How do you hold on to a surface made of loops? Our target, a GRF-like zinc ribbon domain-containing protein from Aspergillus, mixes exposed backbone, greasy side chains and positive charges at one site. A binder must supply hydrogen bonds here and nonpolar cover there, all within a small space.

Here is the target: MDPTSPHWAIRKAPRCLTCGSETRHRRTSRNNPNGNAGRPLYECTNSKCLKFSCFGDMRGVLMENPACNCSSLLHSRLQIAGRDRQYPRALHYTCAVGRCSYFSYLTNERDEKIIYTDPILAPAEMARRGL

And here is our starting antibody Fv: VH: QVQLVQSGAEVKKPGASVKVSCKASGYTFTNSVISWVRQAPGQGLEWMGVIKVDGTTRYAQKLQGRVTMTTDTSTSTAYMELRSLRSDDTAVYYCARRFFVGMDVWGQGTTVTVSS VL: DIQMTQSPSSLSASVGDRVTITCRASEDIDITLSWYQQKPGKAPKLLIYAIDFLHTGVPSRFSGSGSGTDFTLTISSLQPEDFATYYCQQTYDGSTFGQGTKLEIK

Modelled complex:
């Protein structure tokens, strides 16, 4: 299996951490400008919620990432925060499988958030960079 | 290059304790997740527990109360201590580094023999 | 605890054979299934993680498949160095190994 391919790896849909509803398989728009075009994901089915749960691939799941808080202690997923988040383009870790609310910003030695400032590349190239 | 090197073989009497070390090299230990697995002679693999470097642990229910796992970040070393030893604790004890859902690098094993 | 049951417990095969080993979990373990090879006197070696991801340096004749509770390790053309004991493992909730499958030369 090629880890840079945008295929489904995570097959068990998590429950939405916000409202407890089922999540469903979706893919990010082909026009996504953030390096996630066509990327598999789980999204809440509750029409009053519709929150993103997790990506469904292995992008950003690296050995050096801290483990999340779920019972499996899985290595978390490294992601780039979207433009609508509190700190746009900030690098952060989240639960790779959507089973817990683990979240942590990457910081430098001065405790400053690391912001992704390089060009956003095609999904396969972003994946090769561990994002 | 990436290695887990374990302490040497131990011979113990029933009721004693054993502490096995697992020194990591060739990678950054800071976010490491280390599992411990044992194998009695002629038997299969038995998971004992797992520790994050931050001290968070999960132990096999069978061993809860008898096992303690710790780390020392300054020496990149994980430890497993098993107390109140019995003869059926005789086994080879392995440490292994977690990679996502699997264990990609294993120590060479430490034989612990418990006999009167 | 999640039980992992391997089948068969032992298997005899010849060099060049296609070999299939199965593993069943007592509940859905999602992608948290890994396969290991162990030779006598040696530590286990990771072959496959997350059902079907081939670990670095593992020959392409090894493959994994399955989902949910039913998983399969396949060796497409058995080589002399493949005679060993094979284990599956779940890491969905704590961890449990299967009881092992000993693969012997016929």
């Amino acid at each position: 299996m090629d880890p840079t391919s945008p295929h489904w790896a995570i097959r068990k849909a998590p429950r939405c951490l916000t409202c407890g509803s089922e999540t469903r398989h979706r893919r990010t728009s082909r026009n996504n400008p953030n390096g996630n075009a066509g990327r598999p994901l789980y999204e809440c089915t509750n029409s009053k919620c519709l929150k993103f749960s997790c990506f469904g691939d292995m992008r950003g799941v690296l050995m050096e990432n801290p483990a999340c808080n779920c019972s499996s202690l899985l290595h978390s997923r490294l992601q780039i925060a979207g433009r609508d988040r509190q700190y746009p383009r900030a690098l952060h870790y989240t639960c790779a499988v959507g089973r817990c609310s683990y979240f942590s910003y990457l910081t430098n030695e001065r405790d400053e958030k690391i912001i992704y400032t390089d060009p956003i590349l095609a999904p396969a190239e972003m994946a090769r960079r561990g994002l | 290059q990436v290695q887990l090197v374990q302490s040497g073989a131990e011979v113990k009497k029933p009721g004693a304790s054993v502490k096995v070390s697992c020194k990591a090299s060739g990678y950054t230990f800071t976010n490491s997740v280390i599992s411990w697995v044992r194998q009695a002679p002629g038997q299969g693999l038995e998971w004992m527990g797992v520790i994050k470097v931050d001290g968070t642990t999960r132990y096999a229910q069978k061993l809860q109360g008898r096992v303690t796992m710790t780390t020392d970040t300054s020496t990149s070393t994980a430890y497993m201590e098993l107390r109140s030893l019995r003869s059926d604790d005789t086994a080879v004890y392995y440490c292994a580094r977690r990679f996502f859902v699997g264990m990609d690098v294993w120590g060479q094993g430490t034989t612990v023999t418990v006999s009167s | 605890d999640i039980q992992m049951t391997q089948s068969p417990s032992s298997l005899s095969a010849s060099v060049g054979d296609r070999v299939t080993i199965t593993c069943r979990a007592s509940e859905d373990i999602d992608i948290t299934l890994s396969w290991y090879q162990q030779k006598p006197g040696k530590a286990p070696k990771l072959l496959i993680y997350a059902i079907d991801f081939l670990h670095t340096g593992v020959p392409s004749r090894f493959s994994g498949s399955g989902s949910g509770t039913d998983f399969t390790l396949t060796i497409s053309s058995l080589q002399p160095e493949d005679f060993a004991t094979y284990y599956c493992q779940q890491t969905y909730d704590g961890s449990t190994f299967g009881q092992g499958t000993k693969l012997e030369i016929k």

We number each chain sequentially, without an antibody numbering scheme, and compare each mutant with the baseline, the best design so far. Every structure and every shift in binding you will meet is computed, not measured.

We begin with light D30L. This aspartate in CDR-L1 lies against target K12 and hydrogen-bonds to its backbone. The change is predicted to be severely detrimental to binding. The mutant cannot be placed on the target with any confidence, so we have no new contacts to read. Plausibly, leucine fails because it offers neither a hydrogen-bonding side chain nor a negative charge beside a basic loop.

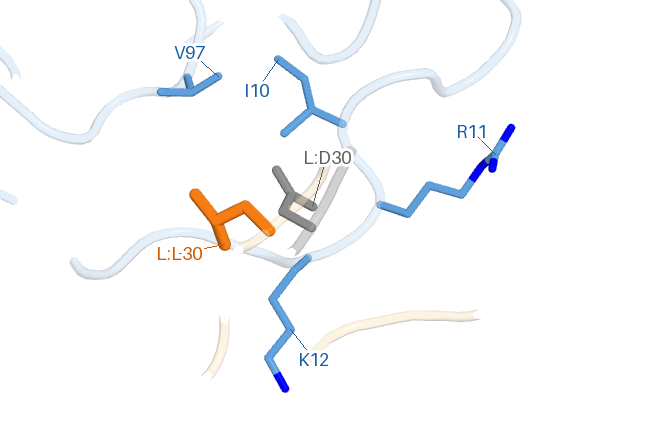
Light D30L near target I10, R11, K12 and V97, with the old side chain gray, the new one orange and the target's residues blue. Each close-up shows one of several predicted models, with close polar atoms joined by dashes; only those that persist from model to model count as bonds in the text.

Now take heavy F100S, in CDR-H3. The phenylalanine rests on target M58, V61 and L74, while its backbone bonds to H75. The mutant's predicted affinity sinks below the baseline. Serine only grazes L74, and contacts rearrange as far away as the light chain. A small polar group presumably leaves this hydrophobic patch uncovered.

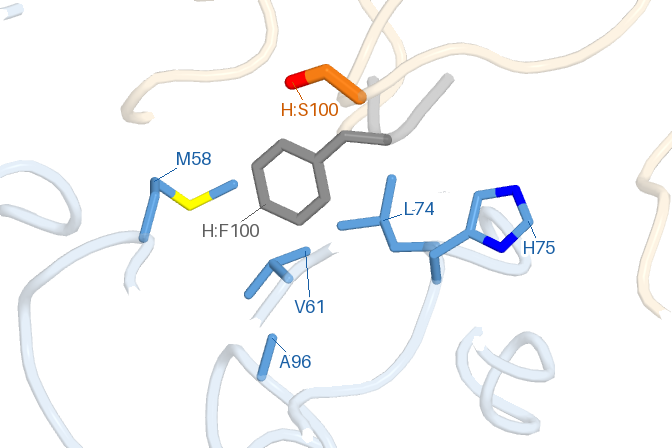
Heavy F100S beside target M58, V61, L74, H75 and A96.

Next comes a pair, heavy R98Q + light G94L, both in the third CDRs. The arginine bonds to the backbone of target S72 and leans on H75; the glycine just brushes S71. By the model's reckoning, this mutant is a stronger binder than the baseline. Glutamine keeps the S72 bond, light L94 bonds through its backbone to S71 and S72, and heavy R58 gains contact with target N69 and L73. Replacing glycine may steady the loop, and shedding a positive charge may suit a target bearing its own, but we cannot divide the credit. We carry both changes forward.

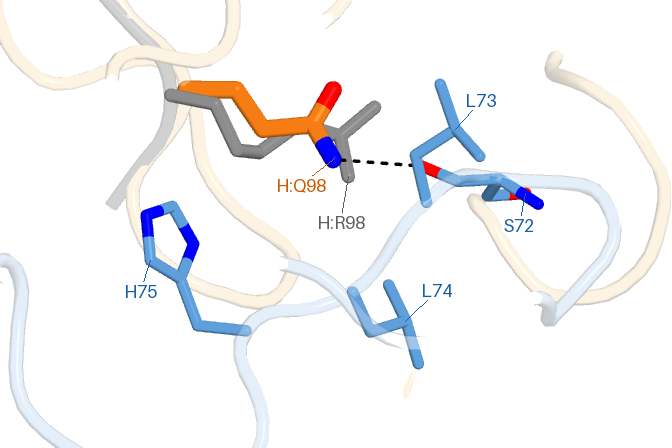
Heavy R98Q beside target S72, L73, L74 and H75.

On that baseline we make light I31F, where the isoleucine in CDR-L1 touches target A9 and I10. With this change, the modelled interaction is reinforced. The ring stays on I10 and reaches V97, so it likely helps by bridging nonpolar groups from separate stretches of the target. We keep it.

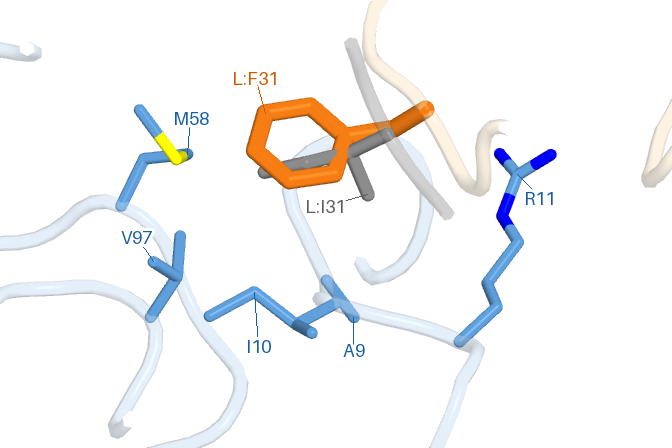
Light I31F among target A9, I10, R11, M58 and V97.

Consider heavy R97Y, at the base of CDR-H3, where the arginine lies along target M63. Applied to this binder, it is predicted to be highly detrimental. Tyrosine hardly reaches M63, although heavy Y27 picks up that contact. Perhaps a stiff ring cannot follow the path of a long, flexible side chain.

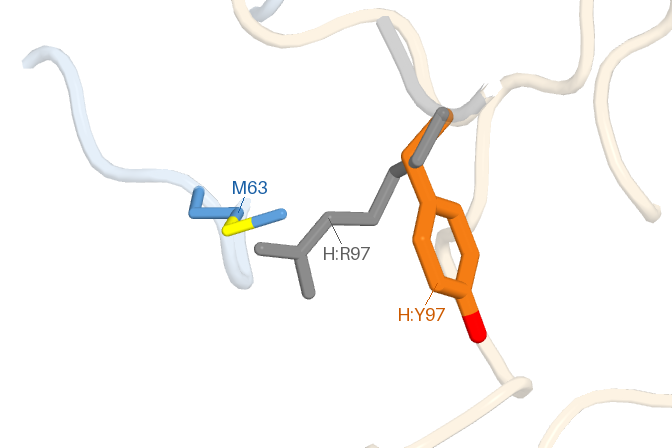
Heavy R97Y next to target M63.

Over in CDR-L3 we have light Y92N. The tyrosine hydrogen-bonds to target K12, rests against R99 and also bonds to R99 through the backbone. This mutant's affinity probably falls below the baseline. Asparagine does bond to R99, and light D30 forms a salt bridge there, but the link from position 92 to K12 is gone. The shorter side chain seems unable to serve both basic residues.

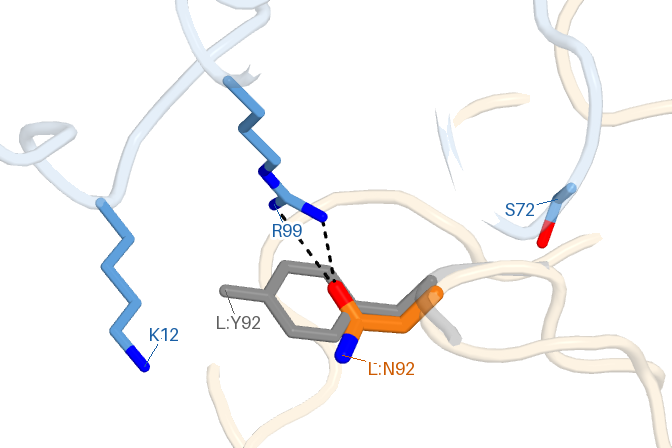
Light Y92N with target K12, S72 and R99.

What about heavy K52F? This CDR-H2 lysine bonds to the backbone of target A67 and C68 and to N69, while touching A67 and L73. The model rates the mutant a weaker binder than the baseline. Phenylalanine meets A67, L73 and H75, but the antibody shifts, and heavy N31 loses its hold on target E64 through P66. The ring's nonpolar contact apparently cannot replace the amine's hydrogen bonds.

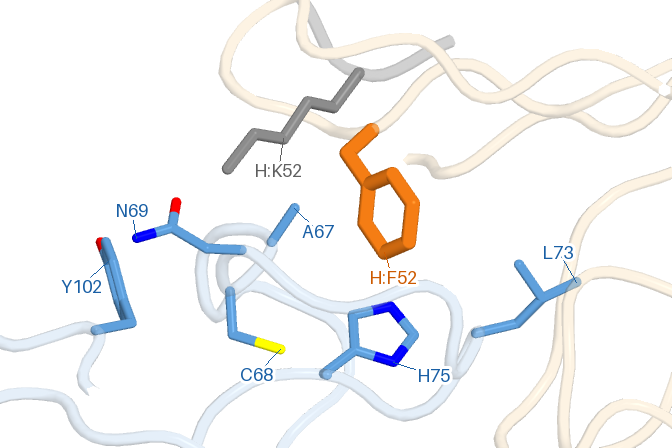
Heavy K52F near target A67, C68, N69, L73 and H75.

We return to heavy F100S on the present baseline, where the ring touches target H75 and A96 as well as M58, V61 and L74. Due to this change, the predicted interaction is undermined. Serine makes only glancing contact with M58, L74 and H75. Seeing the same result in both backgrounds supports the idea that this patch needs hydrophobic bulk.

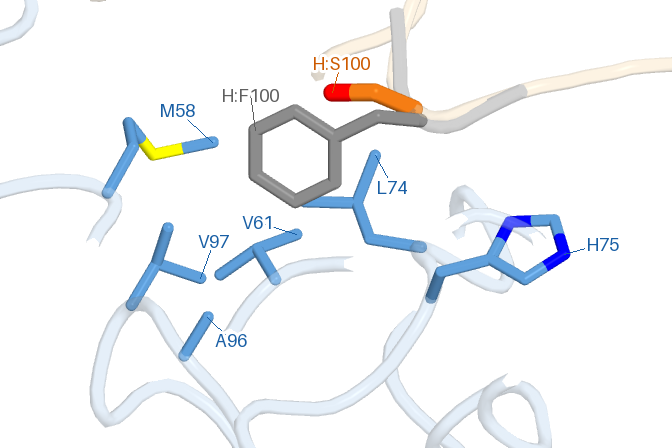
Heavy F100S facing target M58, V61, L74, H75, A96 and V97.

Light Y92L puts an aliphatic group in place of the tyrosine spanning target K12 and R99. It is predicted to be detrimental to binding. Leucine engages neither residue and is left with a backbone bond to S72, while light L94 loses its own bond to S72. Hydrophobicity alone does not appear to be enough here.

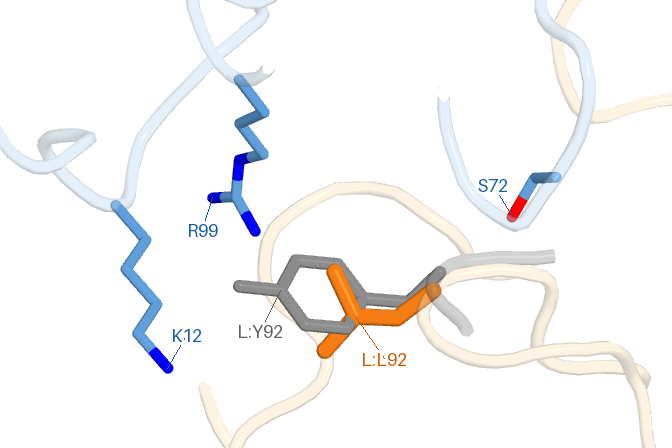
Light Y92L with target K12, S72 and R99.

Now combine light T91P + light Y92N. The threonine's backbone bonds to target S72, next door to the tyrosine's contacts with K12 and R99. The mutant's predicted affinity drops far below the baseline. Proline scarcely meets S72, asparagine bonds there instead, and heavy-chain contacts with target N69, L73 and H75 are lost. Since light Y92N alone was predicted to cost less, proline probably adds damage, perhaps because it constrains the loop and lacks a backbone NH.

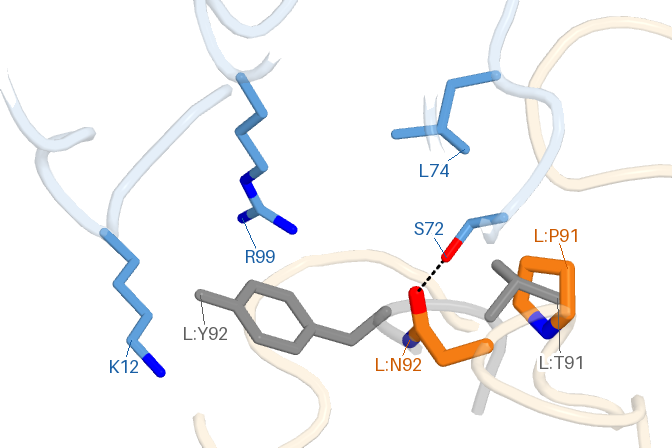
Light T91P + light Y92N near target K12, S72, L74 and R99.

Another pair is light Y49L + light Y92K. The framework tyrosine at 49 has no consistent target contact; the one at 92 holds target K12 and R99. By the model's reckoning, this is a much weaker binder than the baseline. Leucine stays clear of the target, and lysine makes just a backbone bond to S72. Light D28 and D30 gain salt bridges, but heavy V33 and K52 lose contacts. A positive charge between two others looks unfavorable, though the framework change may share the blame.

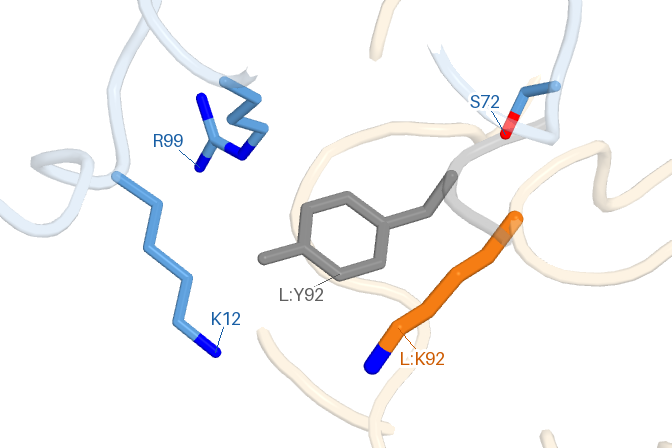
Light Y92K with target K12, S72 and R99.

Next is light T91F on its own, replacing the threonine whose backbone bonds to target S72. With it, the computed interaction is strengthened. Phenylalanine keeps the same bond and adds no clear target contact, so the contacts do not explain the gain. The ring might support the loop from within the antibody, but that is a guess. This becomes our baseline.

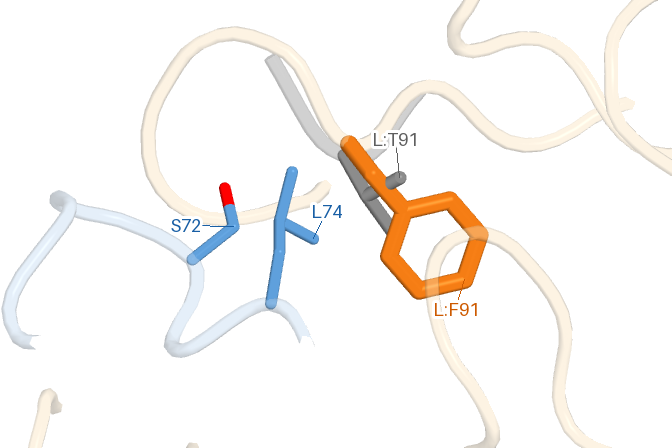
Light T91F beside target S72 and L74.

Light Y92E brings a negative charge to the spot where tyrosine lies against target K12 and R99 and bonds to each. The change is predicted to be detrimental. Glutamate forms a salt bridge with R99, as does light D30, but it leaves K12, and light D28 does too. Matching one charge seems to be worth less than spanning both residues.

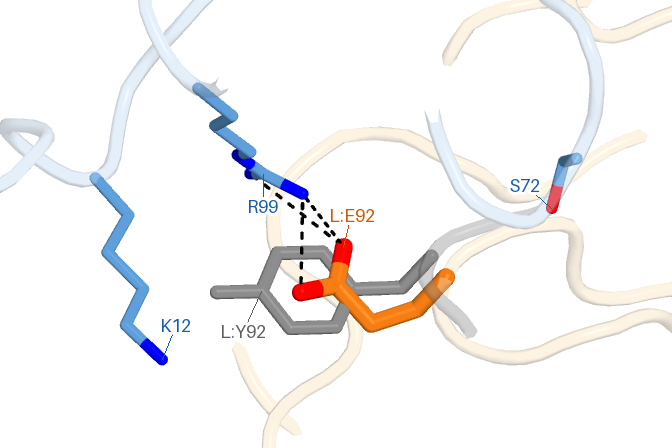
Light Y92E with target K12, S72 and R99.

Heavy V101I lengthens a CDR-H3 side chain that sits against target L74. The mutant's affinity probably stays level with the baseline. Isoleucine touches the same leucine, suggesting that the extra carbon fits but finds nothing more to do. We stay with valine.

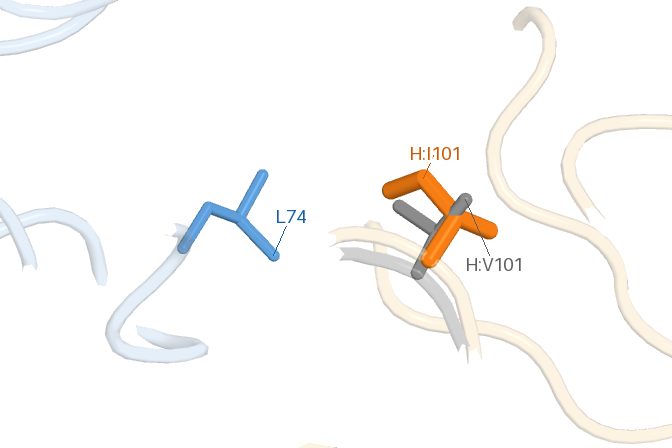
Heavy V101I next to target L74.

Then we have light A50G + light Y92I. The CDR-L2 alanine skims target M58, and the tyrosine engages K12 and R99. The model makes this mutant a weaker binder than the baseline. Glycine has no lasting contact, and isoleucine rests on R99 without the hydrogen bonds or the reach to K12. That fits the other substitutions at 92, although we cannot separate out the glycine's effect.

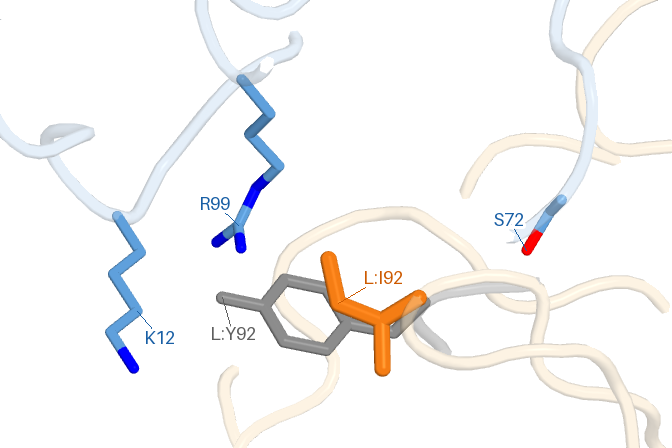
Light Y92I with target K12, S72 and R99.

Look now at heavy R58Y + light I51V, both in the second CDRs. The arginine bonds to the backbone of target N69 and lies across S71 and L73; the isoleucine is at the fringe of R11. Due to these changes, the predicted interaction is undermined. Yet tyrosine keeps the arginine's contacts and adds C70, while valine still skims R11. The contacts offer no explanation, and either change could be responsible.

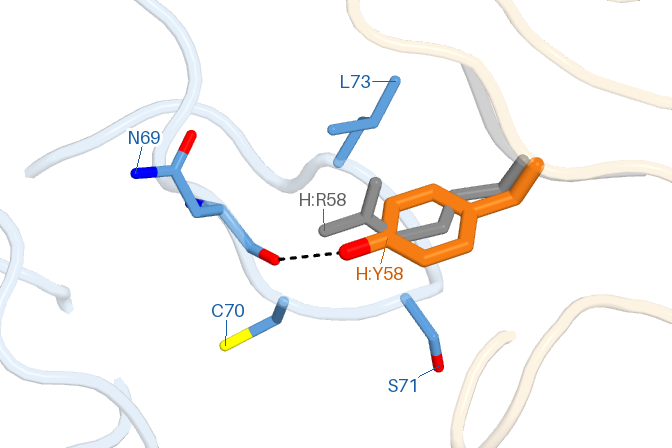
Heavy R58Y along target N69, C70, S71 and L73.

In heavy V50L + heavy R97W, we replace a CDR-H2 valine touching target L73 and the arginine lying along M63. The pair is predicted to be strongly detrimental. Leucine still meets L73, but tryptophan is almost clear of M63, and heavy V33, K52 and R58 all lose contacts. The tryptophan echoes the tyrosine we saw at 97, though leucine may also crowd its neighbors.

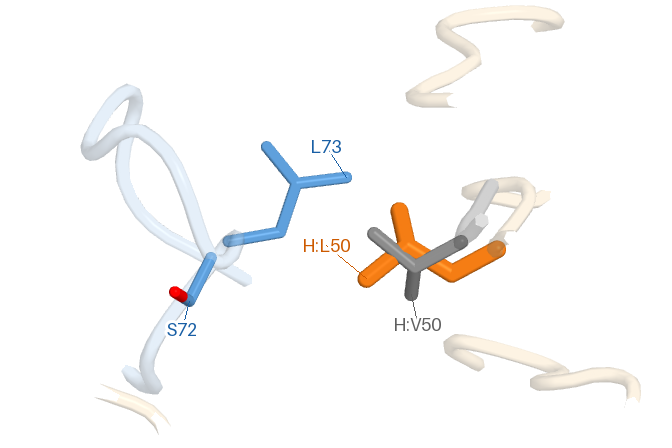
Heavy V50L beside target S72 and L73.

Our best design, then, is heavy R98Q + light I31F + light T91F + light G94L. It is predicted to bind far better than the start, and its interface is modelled with confidence.

Here is its sequence: VH: QVQLVQSGAEVKKPGASVKVSCKASGYTFTNSVISWVRQAPGQGLEWMGVIKVDGTTRYAQKLQGRVTMTTDTSTSTAYMELRSLRSDDTAVYYCARQFFVGMDVWGQGTTVTVSS VL: DIQMTQSPSSLSASVGDRVTITCRASEDIDFTLSWYQQKPGKAPKLLIYAIDFLHTGVPSRFSGSGSGTDFTLTISSLQPEDFATYYCQQFYDLSTFGQGTKLEIK

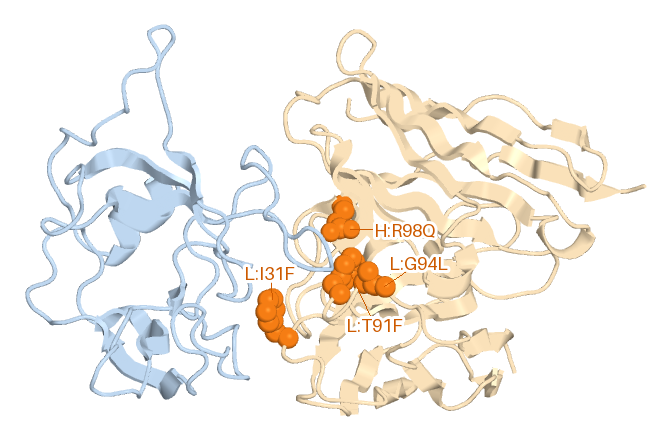
The final complex, with the target pale blue, the binder pale orange and the side chains that differ from the start as orange spheres.

So what does this target want? The predictions favor aromatic cover on its nonpolar patches: heavy F100 over target M58, V61 and L74, and light F31 across I10 and V97. At its basic residues they favor the small acid light D30 beside K12, and light Y92, whose ring and hydroxyl together span K12 and R99. Along the loop from target A67 to S72 they favor hydrogen-bond partners, with heavy K52 supplying an amine, heavy Q98 and light L94 favored as a pair, and light F91 keeping its backbone bond. Heavy 97 does best with its flexible arginine against target M63, while heavy 101 takes valine or isoleucine equally well.

The same predictions argue against trading the polar side chains at light 30 or heavy 52 for greasy ones, shrinking heavy 100 to serine, putting a ring at heavy 97 and, probably, putting proline at light 91. At light 92, no alternative tried matches tyrosine, even one that makes a salt bridge.